Engineer: The target is a HAD family hydrolase from Corynebacterium: MRGLVVDYCGVLDGAEEDRRRWRKLLSAARAEGIATAILSNDPGGAGAAPIRTWLEGGYVDAVVLSGEVGAEKPSEEIFRITADRLDLPQQDLVLVDDNILNIRGAVDAGLIGIYYQQFDRAVVEITGVFGLEGEF

The starting nanobody, numbered sequentially, is: EVQLVESGGGQVETGGSLRLSCQASGSVSSIITTAWFRQRPGKEREFVATINARGTSPTYGSSVKGRFTISRDNAKSTVYLQMNSLKPEDTAVYYCYASYVGGKSWGQGTQVTVSS

Predicted complex (target, then binder):
Amino acid sequence: MRGLVVDYCGVLDGAEEDRRRWRKLLSAARAEGIATAILSNDPGGAGAAPIRTWLEGGYVDAVVLSGEVGAEKPSEEIFRITADRLDLPQQDLVLVDDNILNIRGAVDAGLIGIYYQQFDRAVVEITGVFGLEGEF
Amino acid sequence: EVQLVESGGGQVETGGSLRLSCQASGSVSSIITTAWFRQRPGKEREFVATINARGTSPTYGSSVKGRFTISRDNAKSTVYLQMNSLKPEDTAVYYCYASYVGGKSWGQGTQVTVSS
Repeated sequence: MRGLVVDYCGVLDGAEEDRRRWRKLLSAARAEGIATAILSNDPGGAGAAPIRTWLEGGYVDAVVLSGEVGAEKPSEEIFRITADRLDLPQQDLVLVDDNILNIRGAVDAGLIGIYYQQFDRAVVEITGVFGLEGEF
Repeated sequence: EVQLVESGGGQVETGGSLRLSCQASGSVSSIITTAWFRQRPGKEREFVATINARGTSPTYGSSVKGRFTISRDNAKSTVYLQMNSLKPEDTAVYYCYASYVGGKSWGQGTQVTVSS
């Protein structure tokens, strides 16, 4: 089994068009048995409600917030916690994140890193790594 | 498919305790995450606690951390929410939620009412 881990800020919190495309992409990944998570450096609490709607909506299997687990990107500890949450080894995870230091930390922890700049570029890399078909 | 049934709700005085149960059936081996959410009167549904399928790495919402404990009994396919030091603001319908391979499920909800 493989895991797709996505940052929130700068990745999922953009324009409505991109959010719709992300929902479609994540749904397609989950339909293929790929485990999915949001991993965000966020304090949690009431302010994290928008992030949690992605779990409630069935687009991700887990939400990992740094303030809730006591570790943060780019430390290996939060990648280990995320992998454990998905019941996967760290090396089976792909991190999509718009912060290059987080990508470096993920790669150092054995994840595949996809540096997010825009949806159209990222979707090509994601679908290539996971073997996903379809338009997003 | 996974079906979830909550139980254990009821009325309790401030400072009291309740234990909620969420029993899973169906494709229970495909469950990745189980969580508790709640909906307080006039509010949107909010996160309470989560636990993975192995019973490791539990996480809590800030309003319940230190008072609530999530746990699981794999032999019974059941997740528990032990709620201690209850406050009137904990009054809500509590929902069990599971994310499993290819899908998601919600329970029907169980009412918890904390009186002053």

Analyst: All structures and outcomes here are predicted rather than measured.

Engineer: The first step is R54L+T56Y in the binder's CDR2. Arg54 forms salt bridges with target Asp84 and Asp87, and Thr56 hydrogen-bonds to Asp84.

Analyst: It scores far below the start, with no reliable binding mode. Removing a positive charge and adding a bulky ring probably suit this acidic patch poorly.

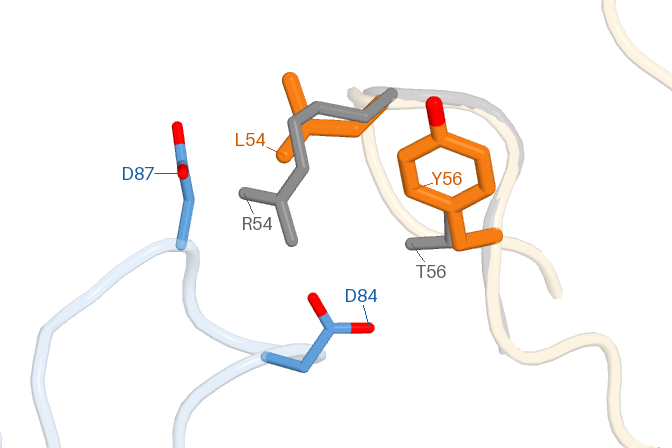
R54L+T56Y overlaid on the earlier pose near Asp84 and Asp87, with old side chains gray, new ones orange and target residues blue. Only one of the repeated predictions is pictured each time, with dashes for its possible hydrogen bonds; the text counts only contacts that most of the models share.

Engineer: What about T50E+T56K+S99Y? Thr50 grazes target Arg85, Thr56 bonds to Asp84, and CDR3's Ser99 hydrogen-bonds to Arg30 and Asp61.

Analyst: This is predicted to impair binding severely, leaving the placement uncertain. Tyrosine may be too large for serine's site, though any of the three could be responsible.

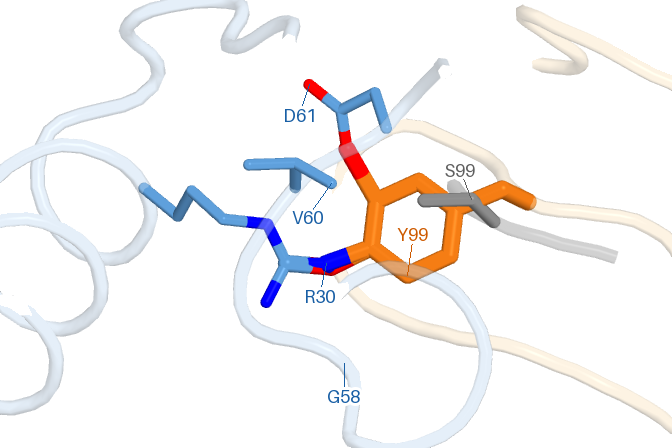
S99Y beside target Arg30, Gly58, Val60 and Asp61.

Engineer: And R54L+S99R, replacing the partners of those same target aspartates and Arg30?

Analyst: It falls far behind in the prediction, without a dependable pose. Arg99 could be repelled by target Arg30, and position 54 again loses its charge.

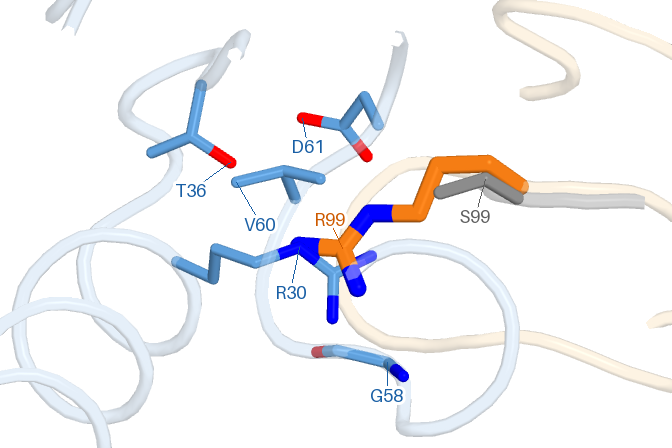
S99R overlaid on the earlier pose near target Arg30 and Asp61.

Engineer: Next is N52S+G103Y+K104Y. Asn52 bonds to the target backbone at Asp84, Gly103's backbone to Arg30, and Lys104 to the backbone at Glu56 and Gly57.

Analyst: The calculation strongly disfavors it and settles on no arrangement. Two rings may crowd CDR3 against the target. The starting design remains the incumbent.

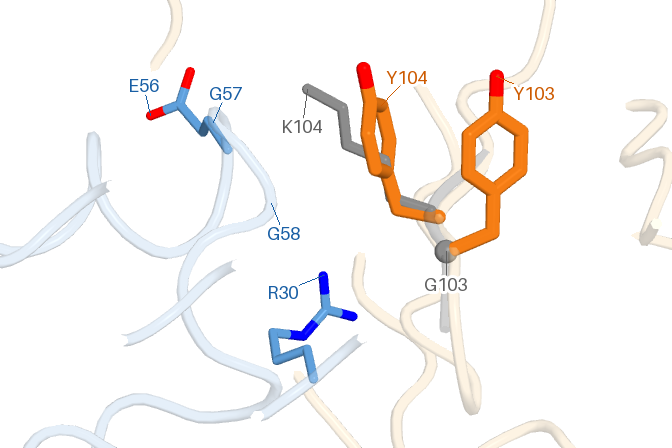
G103Y+K104Y overlaid on the earlier pose near target Arg30, Glu56 and Gly57.

Engineer: How does I32R+S99N fare? CDR1's Ile32 rests against target Asp61 and Leu86, while Ser99 links Arg30 and Asp61.

Analyst: It is expected to enhance affinity and becomes the incumbent. Arg32 forms a salt bridge with Asp61 and bonds to the target backbone at Gly33 and Ile34, despite Arg30's like charge nearby. Asn99 bonds to Val60's backbone. Pairing the aspartate with a positive charge plausibly helps, but neither mutation is isolated.

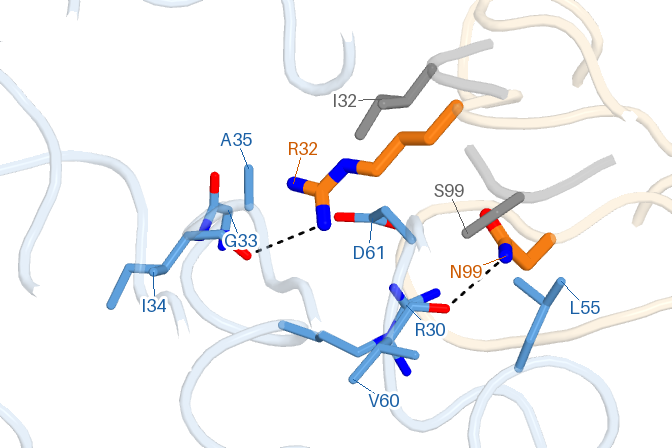
I32R+S99N among target Arg30, Gly33, Ile34, Val60 and Asp61.

Engineer: From there, P58G+Y97P? Pro58 brushes target Arg85. Tyr97 lies against Leu55 and Glu56 and bonds to Leu55's backbone.

Analyst: That scores far below the incumbent, with no convincing complex. Proline lacks tyrosine's reach and hydroxyl and may distort the strand, while glycine could loosen CDR2.

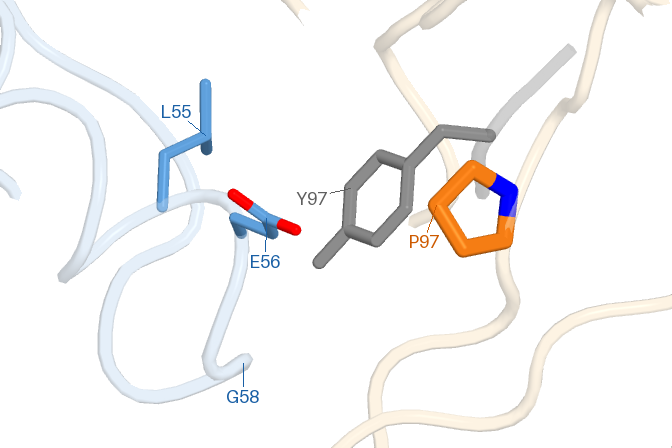
Y97P beside target Leu55, Glu56 and Gly58.

Engineer: Consider R32H+N52S+Y100A. Arg32 pairs with target Asp61, Asn52 bonds to the backbone at Asp84 and Arg85, and Tyr100's backbone bonds to Arg30.

Analyst: It is expected to reduce affinity sharply, and its position is unresolved. Shorter and mostly neutral, histidine probably cannot keep the salt bridge.

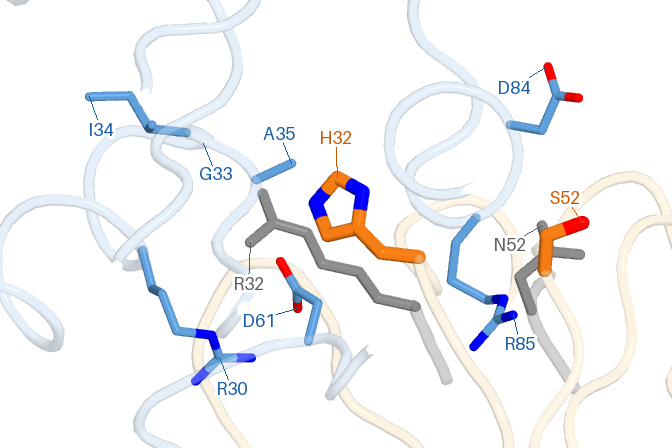
R32H+N52S with target Arg30, Asp61, Asp84 and Arg85.

Engineer: What of R54N+S57V+N99E? Arg54 pairs with target Asp87, Ser57 bonds to Asp84 and Arg85, and Asn99 to Val60's backbone.

Analyst: Strongly disfavored by the calculation, with no trustworthy pose. Valine has no hydroxyl, position 54 turns neutral, and Glu99 may repel target Asp61.

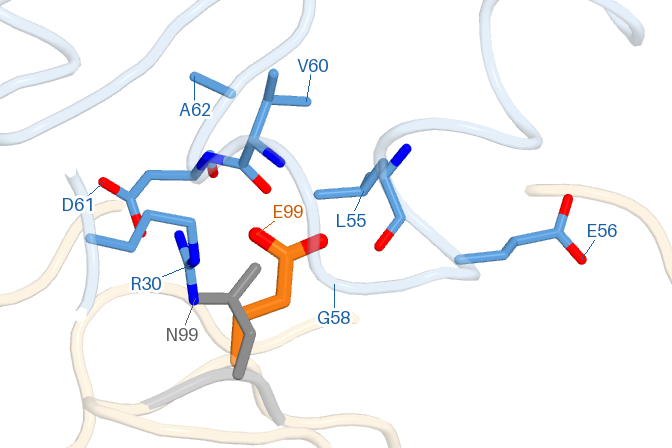
N99E overlaid on the earlier pose near target Arg30, Val60 and Asp61.

Engineer: Then R32Y+S57E, changing the side chains that meet target Asp61 and Asp84?

Analyst: It comes out far behind in the prediction and docks unreliably. Tyrosine cannot form a salt bridge, and glutamate likely puts like charge beside Asp84.

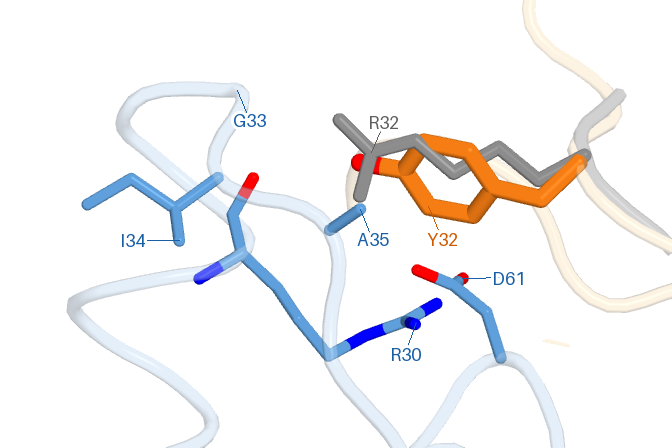
R32Y overlaid on the earlier pose near target Arg30, Ile34 and Asp61.

Engineer: Now T34M+T56N+K104P. Thr34 has no lasting target contact, Thr56 only skims Asp84, and Lys104 lies against Gly57.

Analyst: This is predicted to improve binding, so all three carry forward. Pro104 covers target Gly57 and Gly58, while Met34 and Asn56 make no persistent contact. Elsewhere, Asn99 gains a bond to Arg30. A compact, rigid ring may suit the exposed glycine backbone, though the credit cannot be divided.

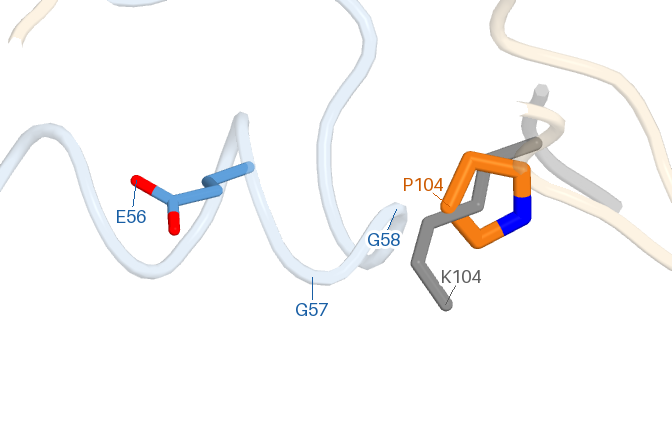
K104P beside target Glu56, Gly57 and Gly58.

Engineer: And R32H+T50V+V101D? Arg32 still pairs with target Asp61, Thr50 grazes Leu55, and Val101 brushes Arg30 and Ala31.

Analyst: It scores far below the incumbent, with no clear binding mode. Losing Arg32's charge is a recurring suspect, always alongside other mutations.

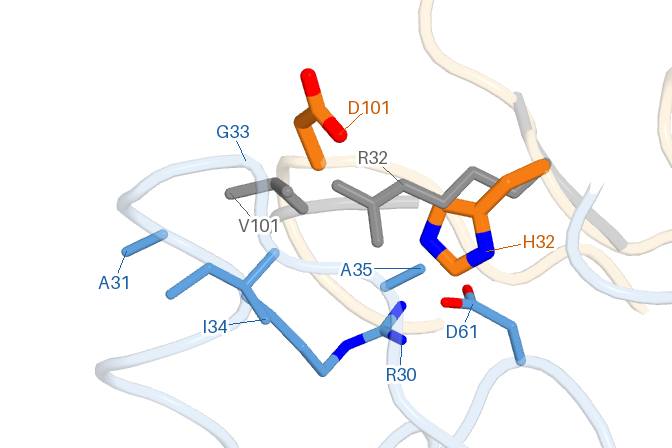
R32H+V101D overlaid on the earlier pose near target Arg30, Ala31 and Asp61.

Engineer: What about R54K+Y100L? Arg54 has its salt bridge to target Asp87, and Tyr100 now scarcely meets Arg30.

Analyst: It comes out ahead in the prediction and becomes the incumbent. Lys54 rests against Asp87 without a salt bridge, and Leu100 remains peripheral. Framework Phe37 and Phe47 gain contact with target Leu55. Keeping a positive charge may make lysine acceptable, but the local contacts do not explain the gain.

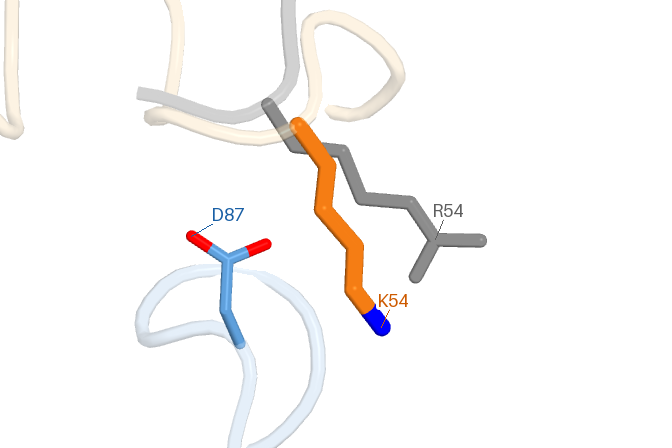
R54K beside target Asp87.

Engineer: Next, A53N+N99A+L100M. Ala53's backbone bonds to target Asp87, Asn99 bonds to Arg30, Asp61 and Val60's backbone, and Leu100 grazes Arg30.

Analyst: It is predicted to impair binding greatly, yielding no credible pose. Alanine cannot supply the amide's hydrogen bonds, a likely contributor.

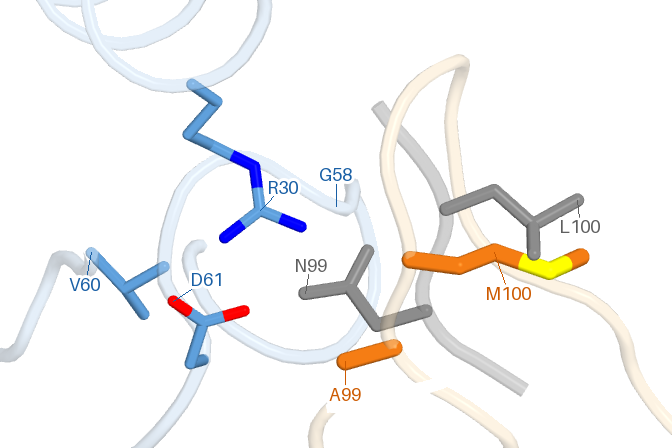
N99A+L100M near target Arg30, Val60 and Asp61.

Engineer: How about T33D+L100F? Thr33 sits against target Asp61 and bonds to its backbone, while Leu100 brushes Arg30.

Analyst: It scores far below the incumbent, although Asp33 forms a salt bridge with target Arg85 and Phe100's backbone bonds to Arg30. Position 33 loses its hold on Asp61, perhaps through repulsion, and Phe47 leaves target Leu55. These losses may outweigh the new bonds.

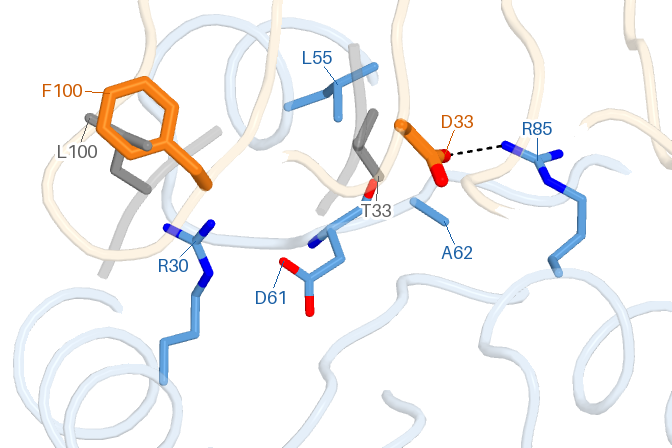
T33D+L100F near target Arg30, Asp61 and Arg85.

Engineer: And N99D+L100I+P104L? Asn99 links target Arg30, Val60 and Asp61, Leu100 skims Arg30, and Pro104 covers Gly57 and Gly58.

Analyst: The calculation heavily disfavors it and finds no firm placement. Aspartate resembles asparagine in shape, but normally cannot donate hydrogen bonds and may repel Asp61. Leucine also gives up proline's rigidity.

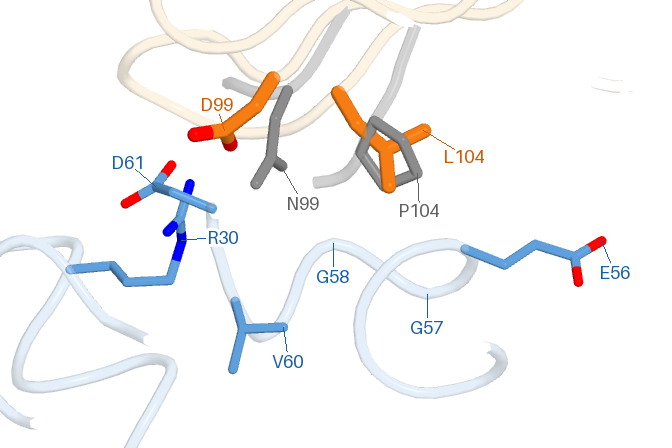
N99D+P104L overlaid on the earlier pose near target Arg30, Gly57, Gly58 and Asp61.

Engineer: Which design is best overall?

Analyst: The one carrying I32R+T34M+R54K+T56N+S99N+Y100L+K104P scores far above the start, with a confidently predicted interface: EVQLVESGGGQVETGGSLRLSCQASGSVSSIRTMAWFRQRPGKEREFVATINAKGNSPTYGSSVKGRFTISRDNAKSTVYLQMNSLKPEDTAVYYCYANLVGGPSWGQGTQVTVSS

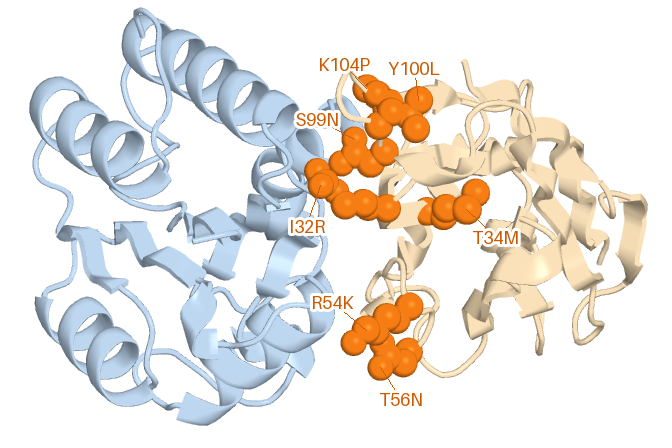
The final complex, target pale blue and binder pale orange, with changed side chains as orange spheres.

Engineer: What does this target want from a binder?

Analyst: The predictions favor surrounding target Asp61 with a positive Arg32, a neutral Thr33 and a small polar Asn99, which also reaches Arg30 and Val60. In CDR2, they favor a positive residue at 54 and Asn52's amide near target Asp87, with Ser57's small side chain at Arg85.

The binder's aromatic Phe37, Phe47, Tyr97 and Trp106 cover the target's Leu55–Glu56 patch, and Arg45 pairs with Glu56, though only Tyr97 among these is varied. Compact Pro104 fits against the neighboring glycines.

The predictions argue against acids at binder positions 33, 57 and 99, bulk at 99, and losing the charge at 32 or 54. Every step combines mutations, so each preference remains an inference.